Student: The target is a YCII-related domain-containing protein from Actinomycetes: MSHFAVELVYGPDRARLEEVRPAHREYAKRLAEEGVLLAGGPWADDSGAMLVYSATDVDELRGVLDADPYTPAGVIEKVTIREWTPRTGQWL

The starting nanobody, numbered sequentially like the target, is: QVQLAESGGGLVQAGGSLRLSCAASGRGAESLREGWFRQAPGKERDFVAGIFVSGGQTYYADSVKGRFTITRDNYKNTLYLQMDSLKPEDTAVYYCKGDFRDSSTGRYFSVWGQGTLVTVSS

Computed backbone of the complex, before any changes:
């Protein structure tokens, strides 16, 4: 089982983003409860988000991201994925 | 603790269909996420499809979207993969995988099945 650091950059449609955000937050909450999402939240300026996921590989992770309500809503401009080794942290 | 067993593999013509099953046995663990992976000869193991058990949300590799459907029968603890419009490049050993949480310790762990061979002839 691998871990991945994900950065999201939100697109320009702020109204659509706010409309879909409750559904996205429910998805994220469910993933956190299931041990799939270790941490996640938007940047302070709300320009995007940082999240840490657990998945078998990057291809499984892309499937998980594609199922996020934000993705089919078209509100994510860019996704950056880096494999990450959690070593130290109060949240670990 | 938990064991997974695939079935339903075989030889099929291109354009055909096949349904794989994965039966879970054992107790003392909660299934959280289940999925299908495949490994063609000489290739790395590839993700195919996944499902979150609690909410039933599914997710797929791009290469199989629209052709494959993952489902789960929660009553029978059985995972399925319906494979339609099969192509020779789908030829692989297909593995099911489950991600579980141990009921007594709360620890997360994964289990793999032994695999079932699917051969798609042209």
């Amino acid at each position: 089982m691998s871990h991945f650091a994900v950065e999201l950059v939100y697109g320009p449609d702020r109204a659509r983003l706010e409309e879909v955000r409750p559904a996205h937050r429910e998805y994220a909450k469910r993933l956190a409860e299931e041990g799939v999402l270790l941490a996640g939240g938007p940047w302070a300026d709300d320009s995007g988000a940082m999240l840490v996921y657990s998945a078998t590989d990057v291809d499984e992770l892309r499937g998980v991201l594609d199922a996020d309500p934000y993705t089919p809503a078209g509100v994510i401009e860019k996704v950056t994925i880096r494999e990450w080794t959690p070593r130290t942290g109060q949240w670990l | 603790q938990v064991q997974l067993a695939e079935s339903g593999g075989g030889l099929v013509q291109a354009g055909g269909s096949l349904r794989l099953s994965c039966a879970a046995s054992g107790r003392g663990a909660e299934s959280l996420r289940e999925g299908w992976f495949r490994q063609a000869p000489g290739k790395e193991r590839d993700f195919v499809a996944g499902i979150f058990v609690s909410g039933g949300q599914t997710y797929y590799a791009d290469s199989v979207k629209g052709r494959f459907t993952i489902t789960r029968d929660n009553y029978k603890n059985t995972l399925y993969l319906q494979m339609d419009s099969l192509k020779p490049e789908d030829t692989a050993v297909y593995y099911c995988k489950g991600d579980f949480r141990d009921s007594s310790t709360g620890r997360y762990f994964s289990v793999w099945g032994q695999g079932t061979l699917v051969t798609v002839s042209s």

Tutor: Every structure and change in binding here is predicted, not measured.

Student: Were the binder to carry K97P, how would it fare?

Tutor: Likely worse than the starting design, which remains our template, the best so far. K97 in CDR3 hydrogen-bonds to T56 in a target loop. Proline cannot donate that bond and may distort the backbone, though the candidate cannot be placed reliably enough to tell.

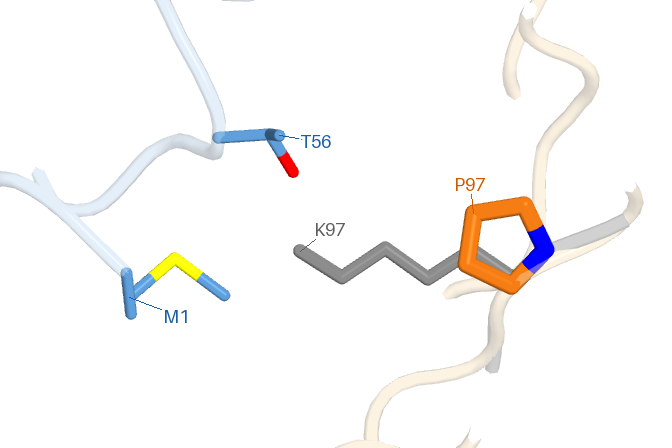
K97P overlaid on the template's pose near target M1 and T56, with the old side chain gray, the new orange and the target blue. Only one of the repeated predictions is pictured each time, with dashes for its possible hydrogen bonds; the description keeps to bonds found in a majority of the models.

Student: Consider G55R. Does it raise, lower or preserve binding?

Tutor: It lowers predicted binding. G55 in CDR2 grazes target R30. The new arrangement is uncertain, but arginine may bring crowding and a repelling positive charge.

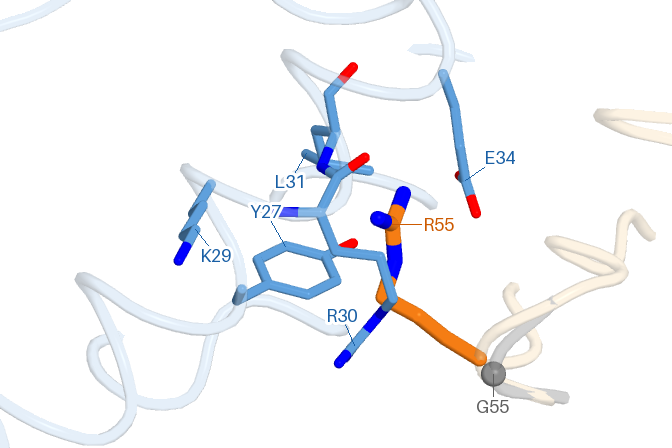
G55R overlaid on the template's pose near target R30 and E34.

Student: Is the interaction likely to be reinforced by F52R with Y59H?

Tutor: No, likely undermined. In CDR2, F52 rests against target Y27, L31, E34, V36 and V64, while Y59 hydrogen-bonds to target E60 and lies along E60, G63 and V64. Charge may suit F52's largely hydrophobic patch poorly, but either substitution could be responsible.

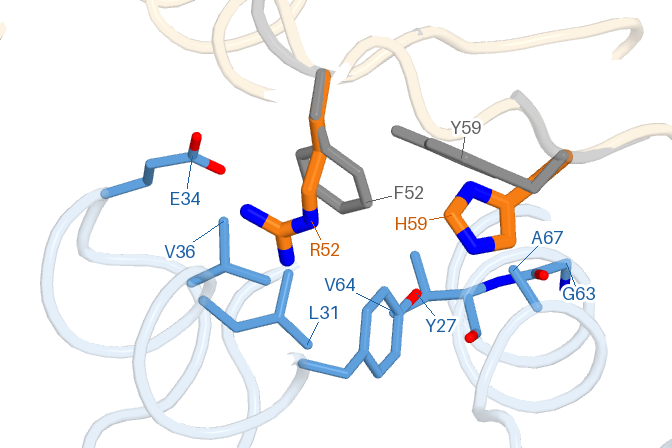
F52R and Y59H overlaid on the template's pose near target L31, V36 and V64.

Student: How would a candidate with G55S and Q57I fare?

Tutor: Likely far better, and it becomes the template. In CDR2, S55 brushes target R30 and E34, and position 57 trades target A67 for Y27. Binder R33 also gains a hydrogen bond to target S54, and binder D99 meets target M1. Isoleucine against an aromatic ring plausibly helps, though neither substitution is isolated.

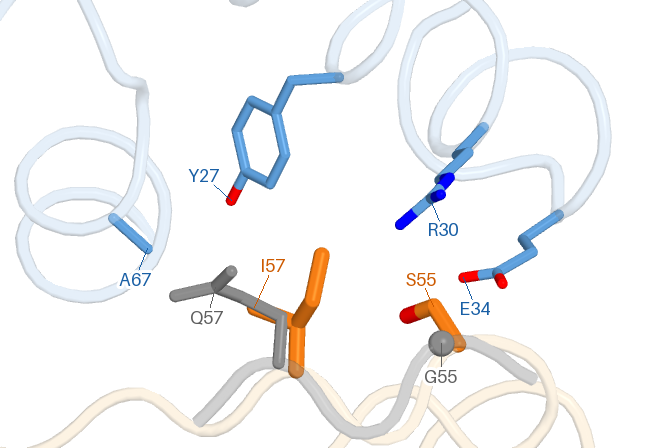
G55S and Q57I with target Y27, R30, E34 and A67.

Student: Take Y59R with K97L. What happens to binding?

Tutor: It is predicted to fall sharply. The template's Y59 and K97 both nestle against and hydrogen-bond to their target partners, E60 and T56. Disturbing both may explain why no dependable placement emerges.

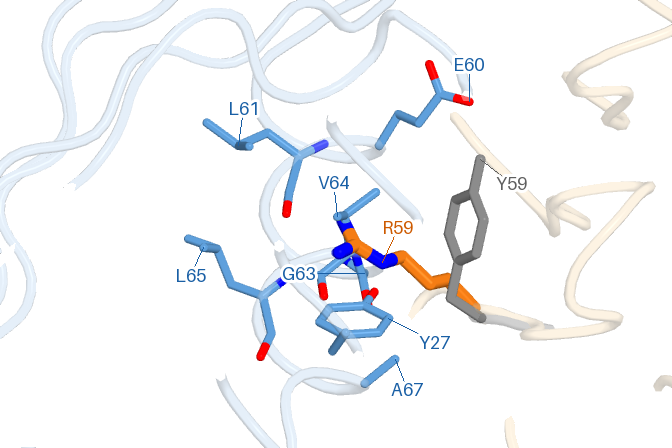
Y59R overlaid on the template's pose near target E60, G63 and V64.

Student: Are Y59F and Y108N likely to reinforce the interaction?

Tutor: No, likely to undermine it greatly. Phenylalanine lacks the hydroxyl for bonding to target E60, and asparagine removes the CDR3 ring lying against target G35. Either loss could matter.

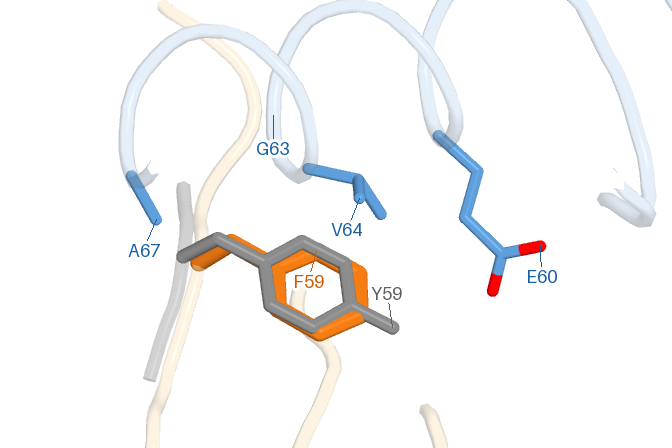
Y59F with target E60, G63 and V64.

Student: Were the binder to carry L32I and K97L, how would it compare?

Tutor: Likely far worse. L32 in CDR1 only skims target E34, so losing K97's bond to target T56 is the more obvious suspect, although the pairing leaves that unproven.

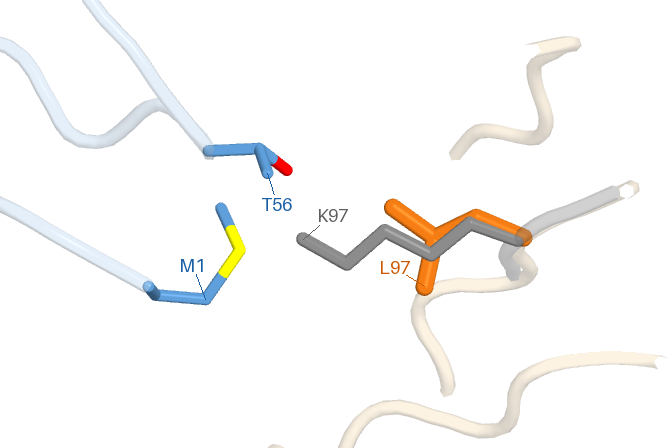
K97L with target M1 and T56.

Student: Consider R33K with F52E. Does binding rise, fall or hold?

Tutor: It falls steeply in the prediction. R33 in CDR1 touches target V36 and hydrogen-bonds to target S54, including its backbone, which lysine may not reproduce. Glutamate at 52 would put a negative charge beside target E34 and hydrophobic L31, V36 and V64.

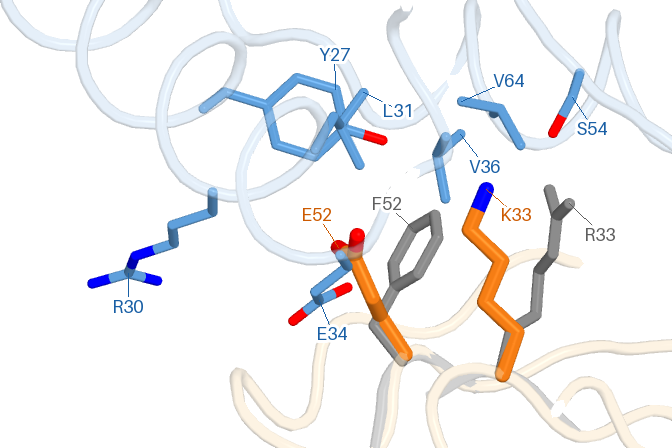
R33K and F52E overlaid on the template's pose near target E34, V36 and S54.

Student: Would S54Y with Y59R strengthen the interaction?

Tutor: No, it is expected to be much weaker. The binder's S54, in CDR2, hardly reaches target E34. Tyrosine might crowd that spot, and arginine might fit the target helix at E60 less well than Y59, despite its complementary charge.

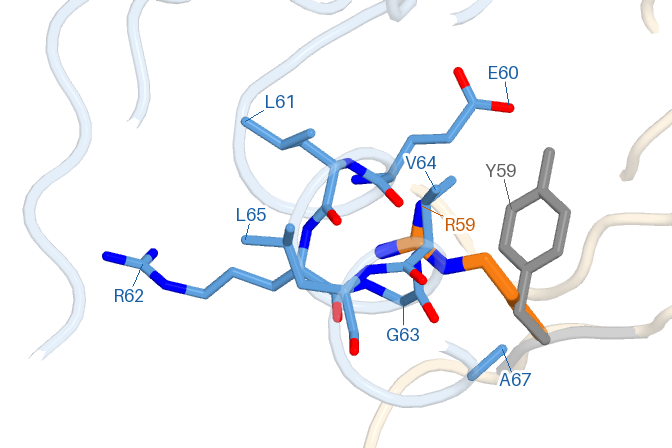
Y59R overlaid on the template's pose near target E60, G63 and V64.

Student: How would F52L fare against the template?

Tutor: Likely better, and it is carried forward. Leucine keeps the contact with target E34 but gives up L31, V36 and V64. Meanwhile, binder S55 and the backbones of binder V53 and S54 gain hydrogen bonds to E34. The smaller side chain may let CDR2 settle around that glutamate.

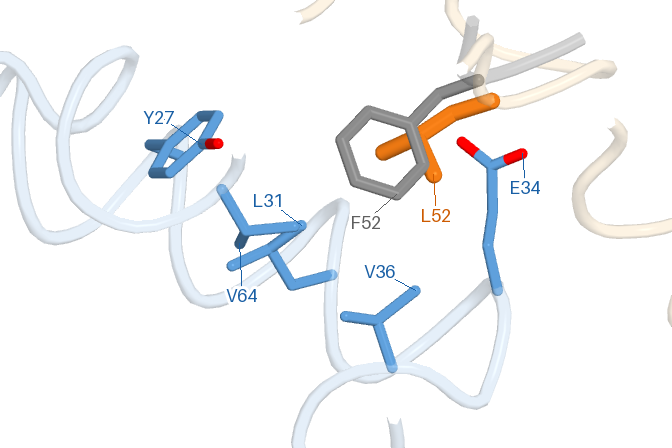
F52L with target L31, E34, V36 and V64.

Student: What do L52F and D99V do to binding?

Tutor: They lower predicted binding greatly. Restoring phenylalanine may undo the bonds around target E34, while valine replaces the CDR3 aspartate touching target M1. The previous template differs only in having D99 and docks credibly, whereas this candidate does not, suggesting that D99V does harm of its own.

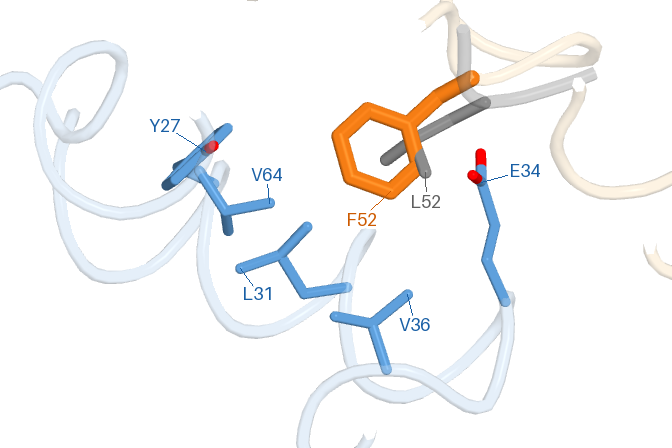
L52F with target L31, E34, V36 and V64.

Student: Is the interaction likely to be reinforced by S54R and Y59E?

Tutor: No, likely badly undermined. Binder S54 bonds to target E34 through its backbone, which arginine could in principle preserve. Glutamate at 59 loses the ring and would face target E60, so repulsion may contribute.

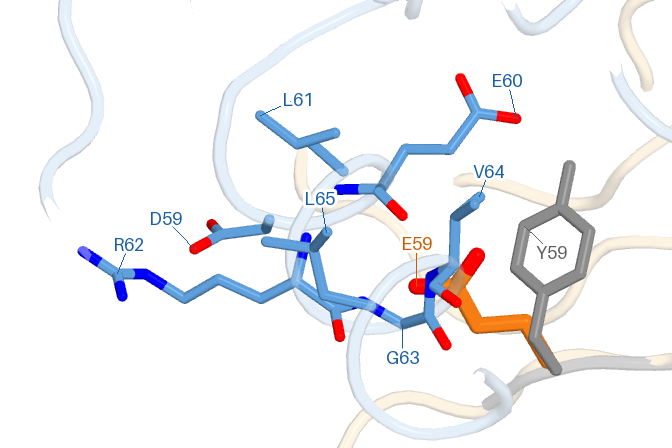
Y59E overlaid on the template's pose near target D59, E60 and V64.

Student: How would the binder do with I57V and K97L?

Tutor: Likely far worse. The template's I57 leans on target Y27 and R30. Valine offers them less surface, and leucine at 97 cannot hydrogen-bond to target T56 as lysine does, so both may cost something.

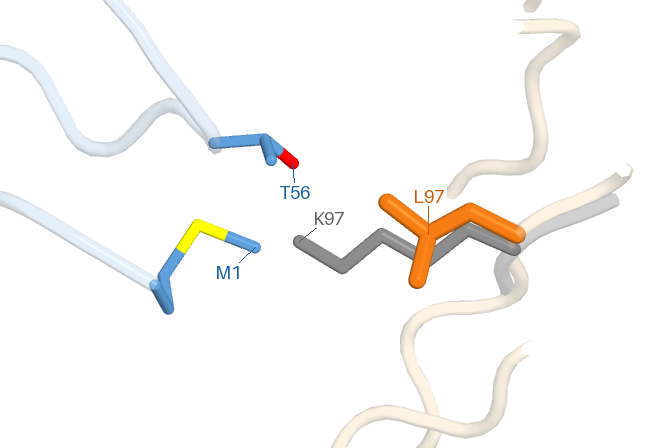
K97L with target M1 and T56.

Student: Consider Y59I with K97E. Is binding raised, lowered or preserved?

Tutor: Greatly lowered, by prediction. Isoleucine cannot supply Y59's hydrogen bond to target E60, and glutamate reverses the charge beside target T56. With no trustworthy placement, these explanations remain inferences.

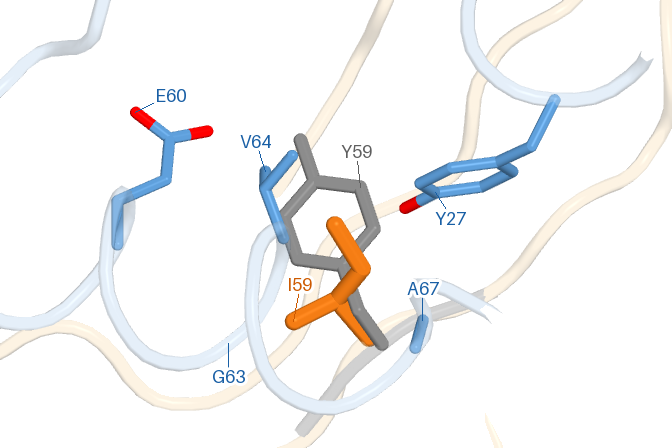
Y59I overlaid on the template's pose near target E60, G63 and V64.

Student: Would I57Y and K97Q reinforce the interaction?

Tutor: No, they likely weaken it severely. Tyrosine may be too bulky where I57 meets target Y27 and R30. Glutamine can hydrogen-bond, but is uncharged and shorter than lysine, and may miss target T56.

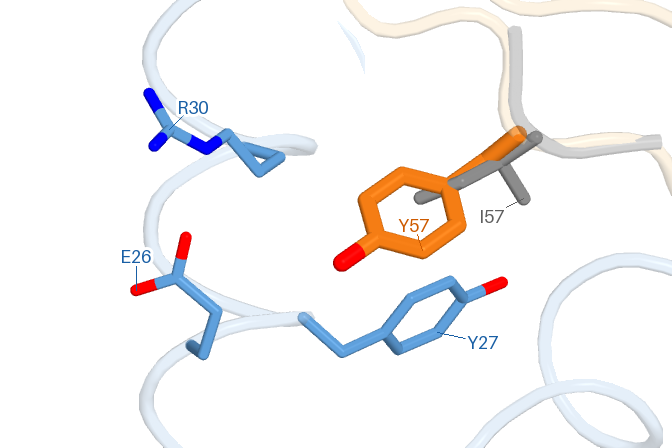
I57Y with target E26, Y27 and R30.

Student: Were the binder to carry L52R and K97Y, how would it fare?

Tutor: Likely far worse. Arginine could attract target E34, which L52 touches, but might disrupt the backbone bonds around it. Tyrosine, meanwhile, puts a rigid ring where flexible K97 reaches target T56.

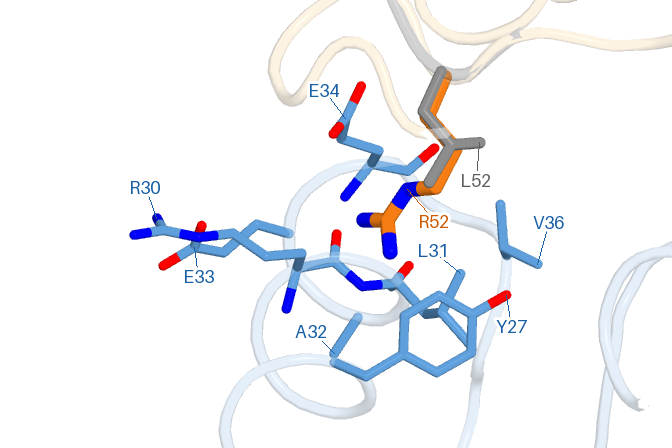
L52R overlaid on the template's pose near target L31, E34 and V36.

Student: Take L32H with S54K. Does binding rise, fall or hold?

Tutor: It is predicted to rise, making this candidate the template. H32 touches target E34 more lightly than L32, while binder K54 keeps serine's contact and backbone hydrogen bond with E34. These contacts do not explain the gain. Lysine's charge may help, but no salt bridge appears there, and neither substitution is tested alone.

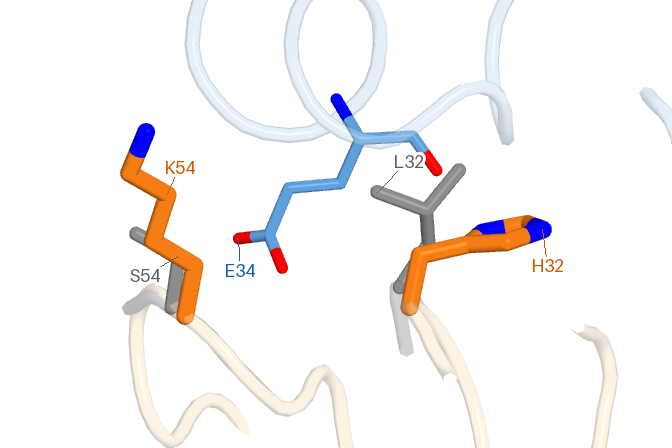
L32H and S54K with target E34.

Student: Which design is best overall?

Tutor: The one carrying L32H, F52L, S54K, G55S and Q57I: QVQLAESGGGLVQAGGSLRLSCAASGRGAESHREGWFRQAPGKERDFVAGILVKSGITYYADSVKGRFTITRDNYKNTLYLQMDSLKPEDTAVYYCKGDFRDSSTGRYFSVWGQGTLVTVSS

Its predicted binding is far better than the starting design's, with moderate confidence in the modelled interface.

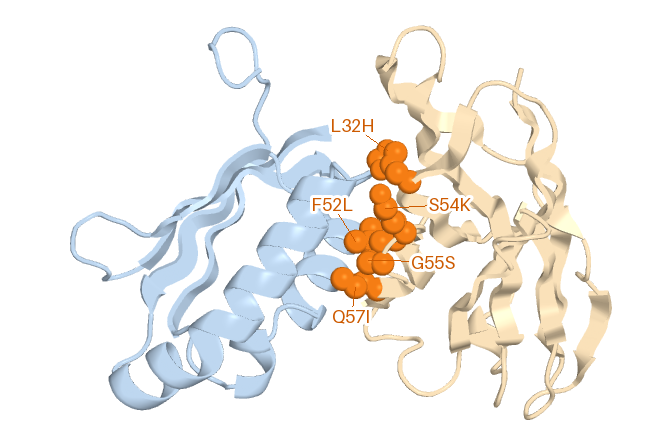
The final complex, with the target pale blue, the binder pale orange and side chains differing from the start as orange spheres.

Student: What does this target want from a binder?

Tutor: The predictions favor a CDR2 that hydrogen-bonds around target E34, with leucine at 52, lysine at 54 and a small polar serine at 55, plus hydrophobic isoleucine at 57 against target Y27 and R30. Of these, only leucine's benefit is isolated.

They also favor keeping the binder's aromatic, hydrogen-bonding Y59 at target E60, its long K97 at target T56, its R33 at target V36 and S54, and its D99 at target M1. Framework residues contribute too, though none is varied: F37 and W112 meet target T56, F47 covers target D59 and E60, and K65 forms a salt bridge with target D66.

On the binder, the predictions argue against arginine at 55, proline at 97 and charge at 52. Every candidate replacing Y59 or K97 fares worse, although most of this evidence comes from paired substitutions.